# Shaping a nanobody against a Borrelia cytosolic protein

The target is a cytosolic protein from Borrelia.

Target sequence: MKILKVVNYIFSLYEANINRMEQNEAIKLLSELEEIIRINIEIIKNSEEYYNQDENAKYISQLRNKRNKIMNSYIKILKEA

Starting nanobody, numbered sequentially rather than by an antibody scheme: QVQLVESGGGLVQAGGSLRLSCAVSGRTYSIKVYGWFRQAPGKEREFVAGISGDGSTTYVADSAKGRFTISRDNAKNSVYLQMDSLKPEDTALYYCAADEDFFPPFIEDPDDYDYWGQGTQVTVSS

Computed backbone of the complex, before any changes:
Amino acid sequence: MKILKVVNYIFSLYEANINRMEQNEAIKLLSELEEIIRINIEIIKNSEEYYNQDENAKYISQLRNKRNKIMNSYIKILKEA
Amino acid sequence: QVQLVESGGGLVQAGGSLRLSCAVSGRTYSIKVYGWFRQAPGKEREFVAGISGDGSTTYVADSAKGRFTISRDNAKNSVYLQMDSLKPEDTALYYCAADEDFFPPFIEDPDDYDYWGQGTQVTVSS
Repeated sequence: MKILKVVNYIFSLYEANINRMEQNEAIKLLSELEEIIRINIEIIKNSEEYYNQDENAKYISQLRNKRNKIMNSYIKILKEA
Repeated sequence: QVQLVESGGGLVQAGGSLRLSCAVSGRTYSIKVYGWFRQAPGKEREFVAGISGDGSTTYVADSAKGRFTISRDNAKNSVYLQMDSLKPEDTALYYCAADEDFFPPFIEDPDDYDYWGQGTQVTVSS
């Protein structure tokens, strides 16, 4: 549920700002959006495995940290633009 | 797998102070955000303050800015809400909440927190 809300939110921010961006800024933010989506897919894949659940939980926690860092940078850039 | 227990509520006169505690147990390394929410009778649960799991970033609702401070003690697995300059309008049941997935724009939405305590009552008399 929250993964879908995050994707929708980030995509809507991009769409709302695309017409005000320079080309290289837009490419950079698309690359960050792609990485956020890739990380969310990895979280989903590892959430469905129930072998080694403690190791999976730690890995998922690390993935969430990485994704959130990218999202915070993304949001900060768009809010300051 | 995560349990939250609030304490520190009570009756206090307007202008007074209280410190709420939230004891956190279980699989705490997976928690990415803690929040304090409150609910007055007949009202919806509202966000008061939040803190990232590593304690690096805090958030305070506009109604509480300058009066309330959220903090965390990793050694004691506890989250605190220091409430100063209390007003009768602060009277509510206060809840500690936590989640394993943190996204700052959704920090104020109670539906995005999976773990909740039982609540501690704060009553501020005029």

All structures and binding changes here come from computer prediction, not from laboratory measurement.

## CDR3 at target Lys2 and Lys5

Q: Asp99, in the binder's CDR3 loop, forms a salt bridge with target Lys2. What does Asp99Ser do?

A: Predicted binding stays about the same, so the starting design remains the baseline. Ser99 makes no stable target contact, which suggests the bridge is dispensable.

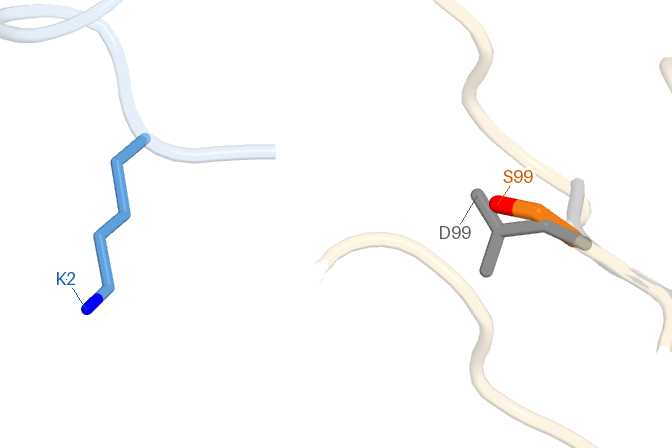
Asp99Ser near target Lys2, with the old side chain gray, the new one orange and target residues blue. Each close-up shows one of several predicted models, with close polar atoms joined by dashes; the description keeps to bonds found in a majority of the models.

Q: CDR3's Asp112 forms a salt bridge with target Lys5 and meets target Lys2 through packing and a backbone hydrogen bond. How does Asp112Ile fare?

A: Predicted affinity increases greatly, and this variant becomes the baseline. Ile112 lies against Lys2, while binder Glu100 and Asp101 gain salt bridges to target Arg64 and Lys2, respectively. Isoleucine may suit the lysine's hydrocarbon stem and let the loop settle better.

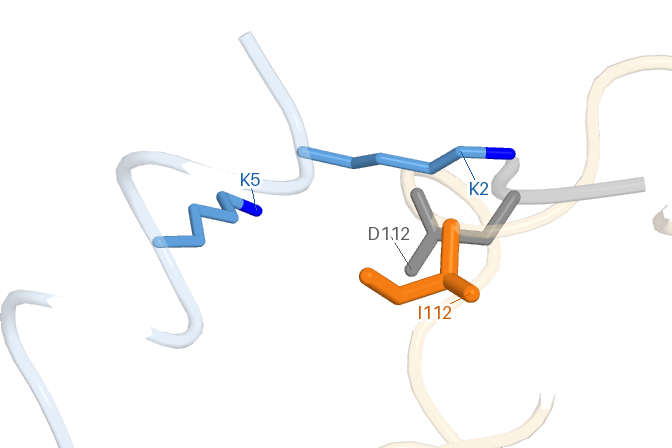
Asp112Ile beside target Lys2 and Lys5.

Q: In CDR3, Phe102's backbone hydrogen-bonds to target Asn72, and Ile112 rests on target Lys2. What if Phe102Met and Ile112Val come together?

A: The pair is predicted to weaken binding and is dropped. Val112 still contacts Lys2, but Met102's backbone bonds to target Asn68, and binder Asp101 loses its bonds to Lys2 and Asn68. The loop may shift, though neither substitution can be blamed alone.

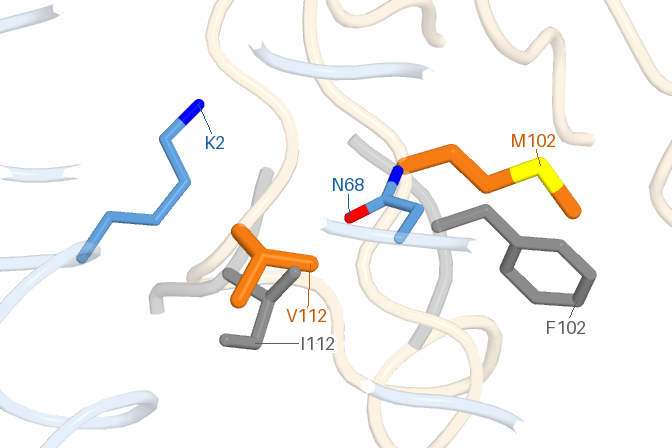
Phe102Met and Ile112Val with target Lys2 and Asn68.

## CDR1 and CDR3 along the target's helices

Q: Ser30, in CDR1, has no lasting contact with the target. Does Ser30Ile matter?

A: It is expected to enhance affinity and joins the baseline. Ile30 only grazes target Ala57 and Ser61, but binder Tyr29 gains packing on Ala57, and binder Lys32 a hydrogen bond to Ser61. The benefit may come from positioning these neighbors.

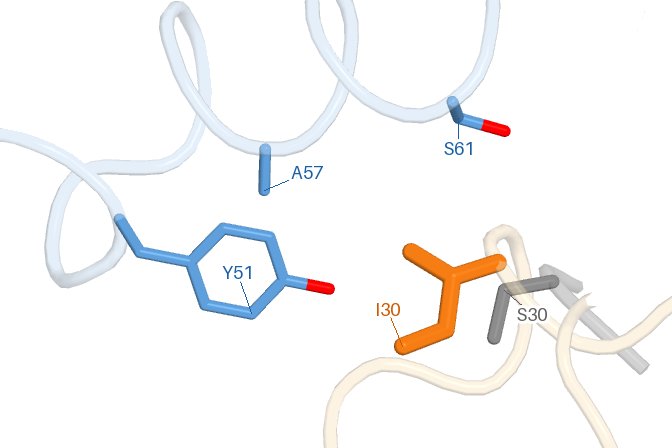
Ser30Ile near target Tyr51, Ala57 and Ser61.

Q: Binder Phe102 reaches target Asn72 through its backbone. What happens with Phe102Leu alone?

A: The variant is predicted to bind far worse, so Phe102 stays. The backbone bond again moves to target Asn68, and CDR1 loses packing on target Ala57 and Lys58. A side chain can apparently influence how the whole binder sits without making contacts itself.

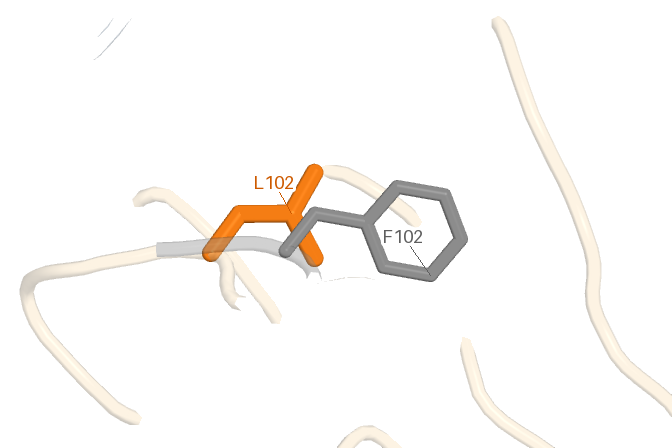
Phe102Leu, with no target residue near enough to show.

Q: Binder Ile112 has packing and a backbone hydrogen bond with target Lys2. What does the reversion Ile112Asp do?

A: Predicted affinity decreases sharply, and Ile112 is kept. Aspartate recovers the salt bridge to target Lys5, but binder Asp101 loses its own to Lys2. Adding one charge pair may disturb a more valuable one.

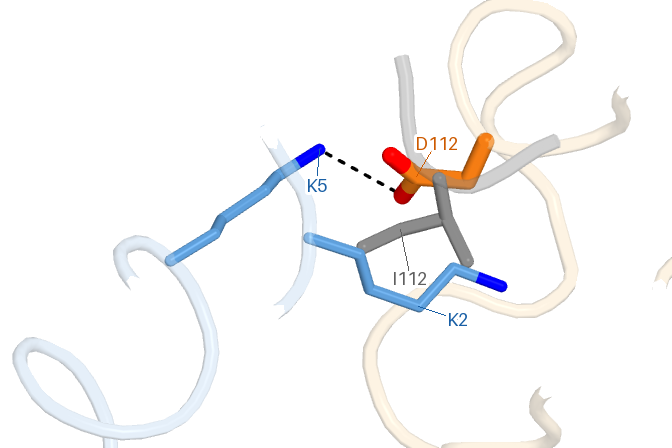
Ile112Asp beside target Lys2 and Lys5.

Q: CDR1's Lys32 hydrogen-bonds to target Ser61. How does Lys32Asn compare?

A: It is expected to hurt badly and is set aside. Asn32 bonds to Ser61's backbone, while binder Asp101 loses its bonds to target Lys2 and Asn68. The shorter side chain may draw the binder into a poorer position.

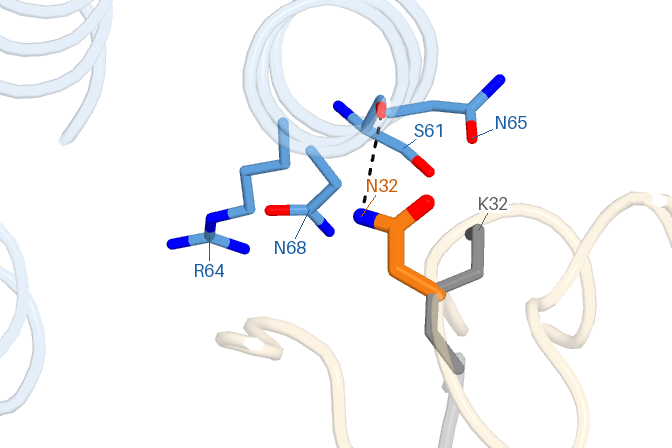
Lys32Asn with target Ser61, Arg64, Asn65 and Asn68.

## The edges at target Asp54, Tyr9 and Lys5

Q: CDR1's Arg27 touches target Gln53 and Ala57 and forms a salt bridge with target Asp54. CDR3's Pro105 leans on target Tyr9. What follows from Arg27Phe with Pro105Trp?

A: Predicted affinity hardly moves, and neither substitution is kept. Phe27 merely brushes Asp54, whereas Trp105 spreads over target Asn72, Ile75, Lys76 and Lys79. A loss and a gain may cancel, but the pair cannot establish that.

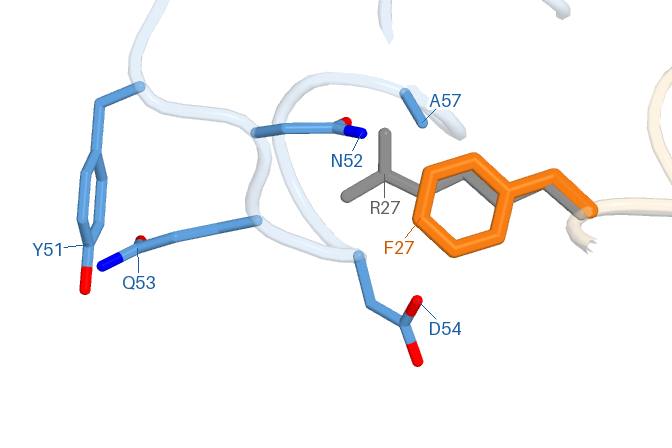
Arg27Phe near target Gln53, Asp54 and Ala57.

Q: Binder Asp99 has packing and a salt bridge with target Lys2, and binder Pro105 contacts target Tyr9. What about Asp99Ser with Pro105Asp?

A: Together they are predicted to strengthen binding, and both enter the baseline. Ser99 hydrogen-bonds to Lys2. Asp105 keeps the Tyr9 packing, adds a hydrogen bond to it and forms a salt bridge with target Lys79. Asp105 probably contributes more, since Asp99Ser alone is neutral, although in a different background.

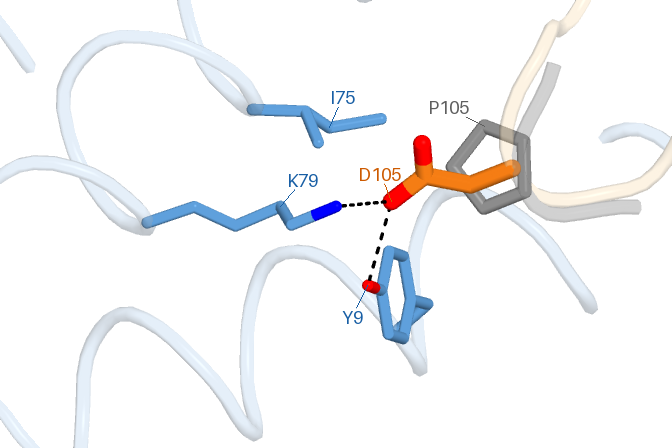
Pro105Asp with target Tyr9, Ile75 and Lys79.

Q: With binder Asp105 linking target Tyr9 and Lys79, what is the effect of Asp105Gly?

A: It is expected to reduce affinity, so Asp105 remains. Glycine holds no steady contact, supporting a role for the carboxylate, though added loop flexibility could also matter.

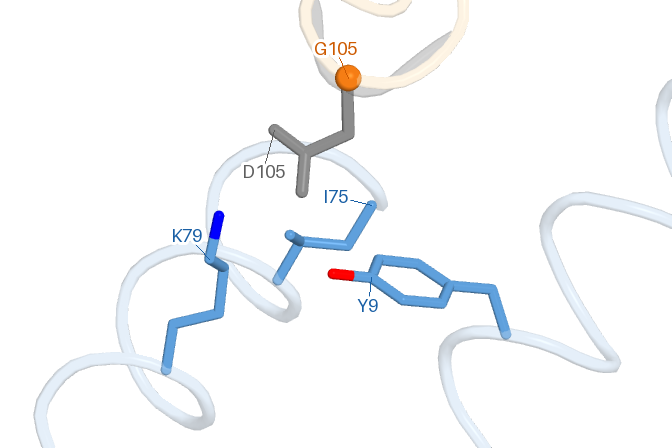
Asp105Gly with target Tyr9, Ile75 and Lys79.

Q: CDR3's Asp111 lies against target Lys5 and pairs with its charge. What does Asp111Glu change?

A: Predicted binding is essentially unchanged, and Asp111 stays. Glu111 preserves the salt bridge, so this site seems to accept either length of acid.

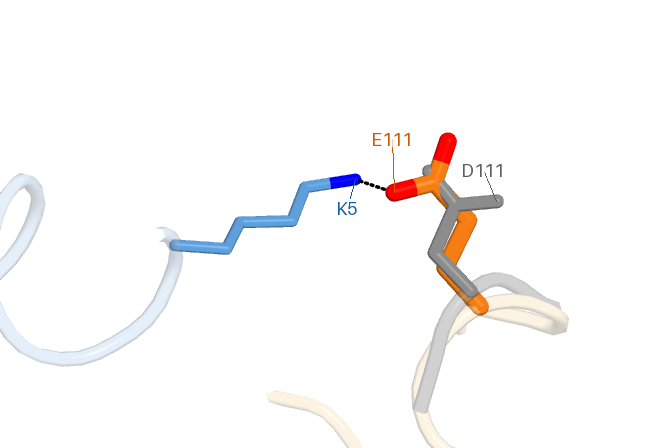
Asp111Glu beside target Lys5.

## The center, from target Ser61 to Asn72

Q: CDR3's Asp101 forms salt bridges with target Lys2, Arg64 and Arg67 and a hydrogen bond with target Asn68. How does Asp101Ile fare?

A: It is predicted to weaken binding greatly and is discarded. Ile101 keeps only packing on Lys2. The likely cause is that a nonpolar side chain cannot balance three clustered positive charges.

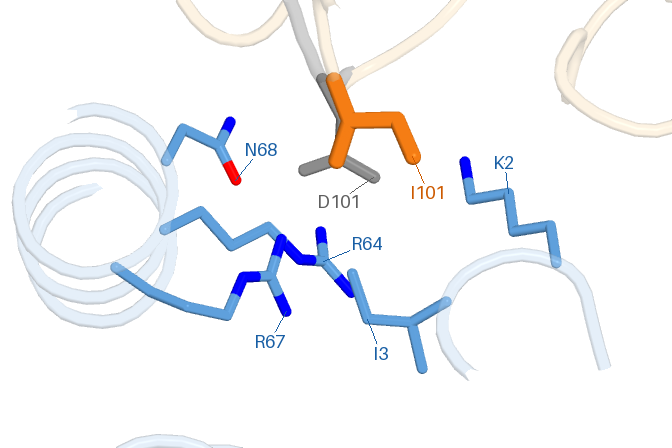
Asp101Ile among target Lys2, Arg64, Arg67 and Asn68.

Q: Binder Ile30 lightly touches target Ala57 and Ser61. What happens on reverting it with Ile30Ser?

A: Predicted affinity decreases, so Ile30 is retained. Ser30 just skims Ser61, and binder Tyr29 and Lys32 lose their hydrogen bonds to target Asp54 and Ser61. This again suggests that isoleucine organizes CDR1.

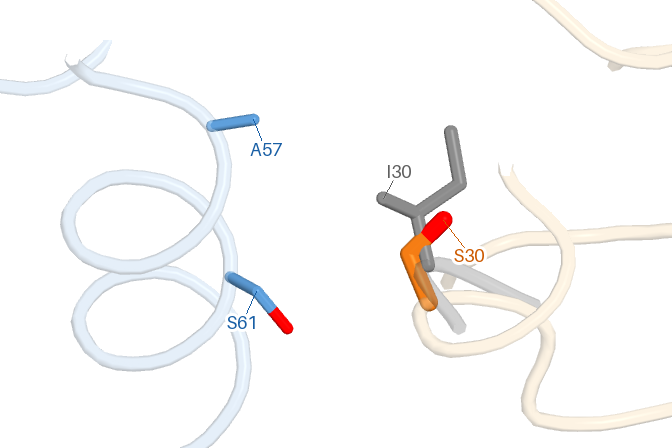
Ile30Ser near target Ala57 and Ser61.

Q: CDR3's Phe103 sits against target Ile3, Val6, Asn68 and Met71. What does Phe103Asn do?

A: This variant is predicted to bind much worse, and the baseline stands. Asn103 hydrogen-bonds to target Asn68 and Asn72, which apparently cannot make up for a ring covering a largely hydrophobic patch.

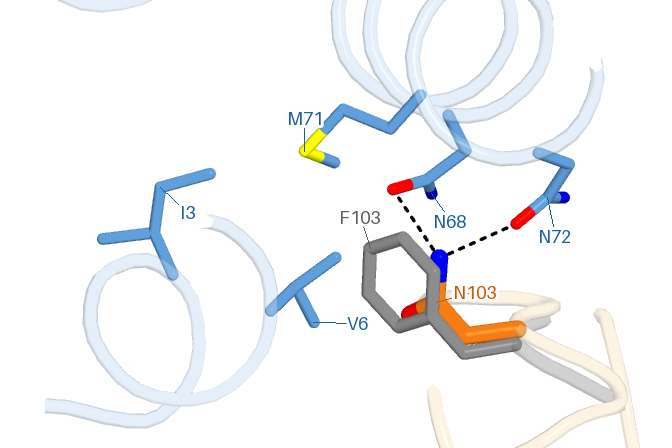
Phe103Asn among target Ile3, Val6, Asn68, Met71 and Asn72.

Q: Binder Ile30 grazes target Ala57 and Ser61, and binder Ser99 hydrogen-bonds to target Lys2. What comes of Ile30Phe with Ser99Tyr?

A: Predicted affinity decreases steeply, and both are dropped. Phe30 packs against target Lys58 and Ser61, but binder Arg27 and Tyr29 lose contacts, and Tyr99 finds no stable partner. Either ring may be too bulky; their effects cannot be separated.

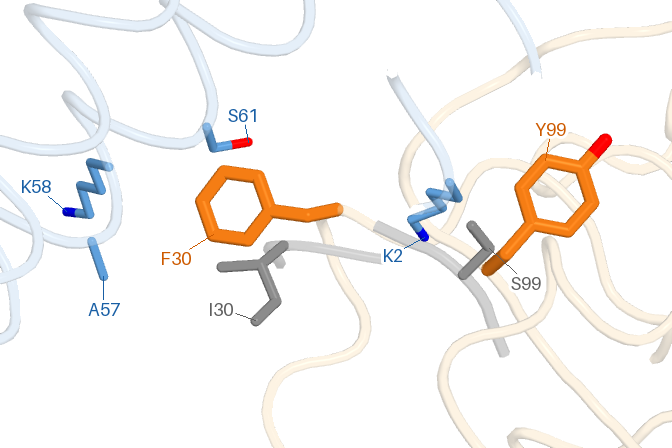
Ile30Phe and Ser99Tyr with target Lys2, Ala57, Lys58 and Ser61.

Q: Binder Phe102 still makes its backbone hydrogen bond to target Asn72. How does Phe102Asn compare?

A: Predicted binding is about level, so Phe102 stays. Asn102 retains the Asn72 bond, unlike methionine and leucine. Backbone placement therefore seems more important here than an aromatic ring.

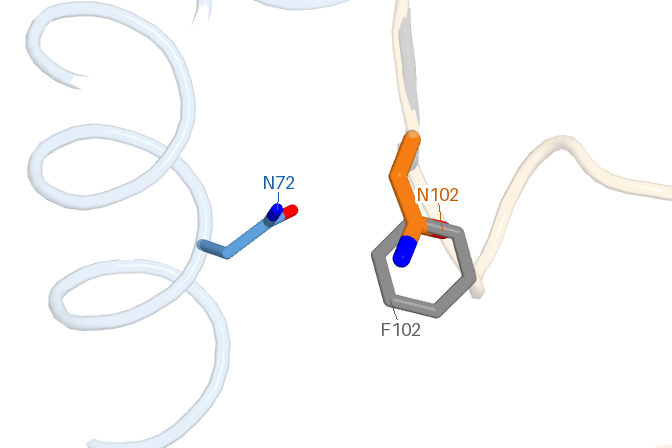
Phe102Asn beside target Asn72.

## Around target Lys2 and Arg64

Q: Binder Ile112 meets target Lys2 through packing and a backbone hydrogen bond. What does Ile112Tyr bring?

A: It is expected to hurt and is not adopted. Tyr112 adds a hydrogen bond to Lys2's backbone and reaches target Lys5 and Val6, while binder Phe106 loses its Lys5 packing. The ring may crowd Phe106, but the contacts do not clearly explain the result.

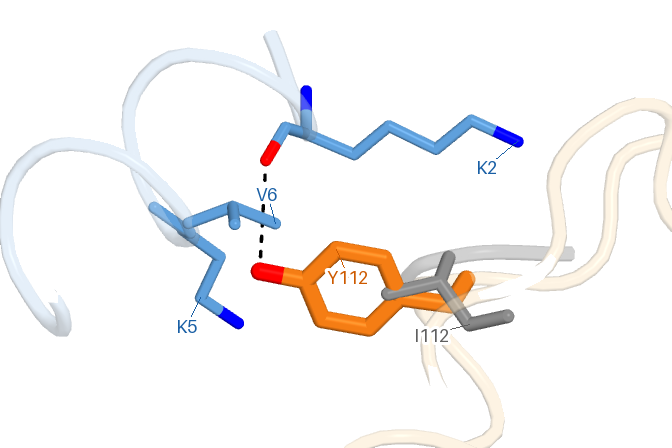
Ile112Tyr with target Lys2, Lys5 and Val6.

Q: In CDR3, Glu100 forms a salt bridge with target Arg64, and Asp114 forms one with target Lys2. What do Glu100Asn and Asp114Lys do together?

A: They are expected to reduce affinity, leaving the baseline unchanged. Asn100 hydrogen-bonds to Arg64, Lys114 scarcely reaches Lys2, and binder Ser99 and Asp101 lose hold of Lys2. Lost charge complementarity is the probable cause, though each substitution's share is unknown.

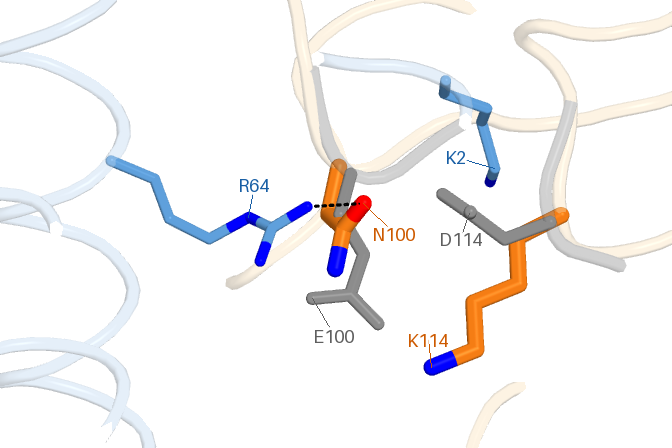
Glu100Asn and Asp114Lys with target Lys2 and Arg64.

## The whole interface

The best design carries Ser30Ile, Asp99Ser, Pro105Asp and Asp112Ile. It is predicted to bind far better than the starting nanobody, with moderate confidence in the modelled interface.

Final sequence: QVQLVESGGGLVQAGGSLRLSCAVSGRTYIIKVYGWFRQAPGKEREFVAGISGDGSTTYVADSAKGRFTISRDNAKNSVYLQMDSLKPEDTALYYCAASEDFFPDFIEDPDIYDYWGQGTQVTVSS

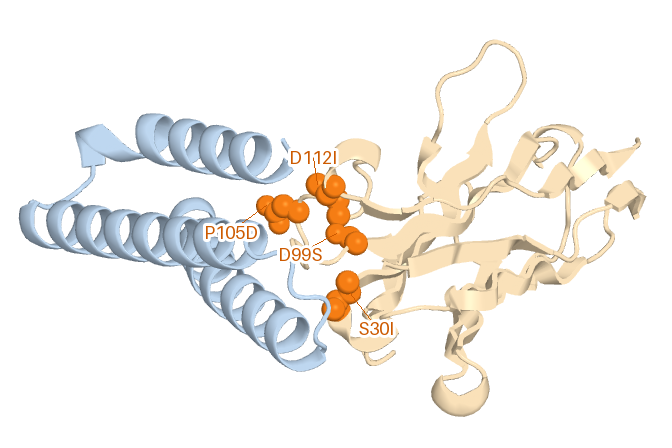
The final complex, with the target pale blue, the binder pale orange and side chains that differ from the start as orange spheres.

The predictions favor an acidic CDR3 with a hydrophobic anchor. Binder Asp101 faces target Lys2, Arg64 and Arg67, while binder Phe103 covers target Ile3, Val6 and Met71. An aspartate at binder position 105 suits target Tyr9 and Lys79. The binder's acids at 100 and 114, tested only together, appear worth keeping, and either acid serves at 111.

Elsewhere on the binder, the predictions favor isoleucine over aspartate or tyrosine at 112, isoleucine over serine at 30, and lysine over asparagine at 32. Position 99 accepts serine or aspartate, and 102 accepts phenylalanine or asparagine, both of which keep the backbone bond to target Asn72. The predictions argue against removing the charge at 101, replacing the ring at 103 with a small polar group, placing leucine at 102, or putting rings at both 30 and 99. Extra contacts at one position are a poor guide when its neighbors lose theirs.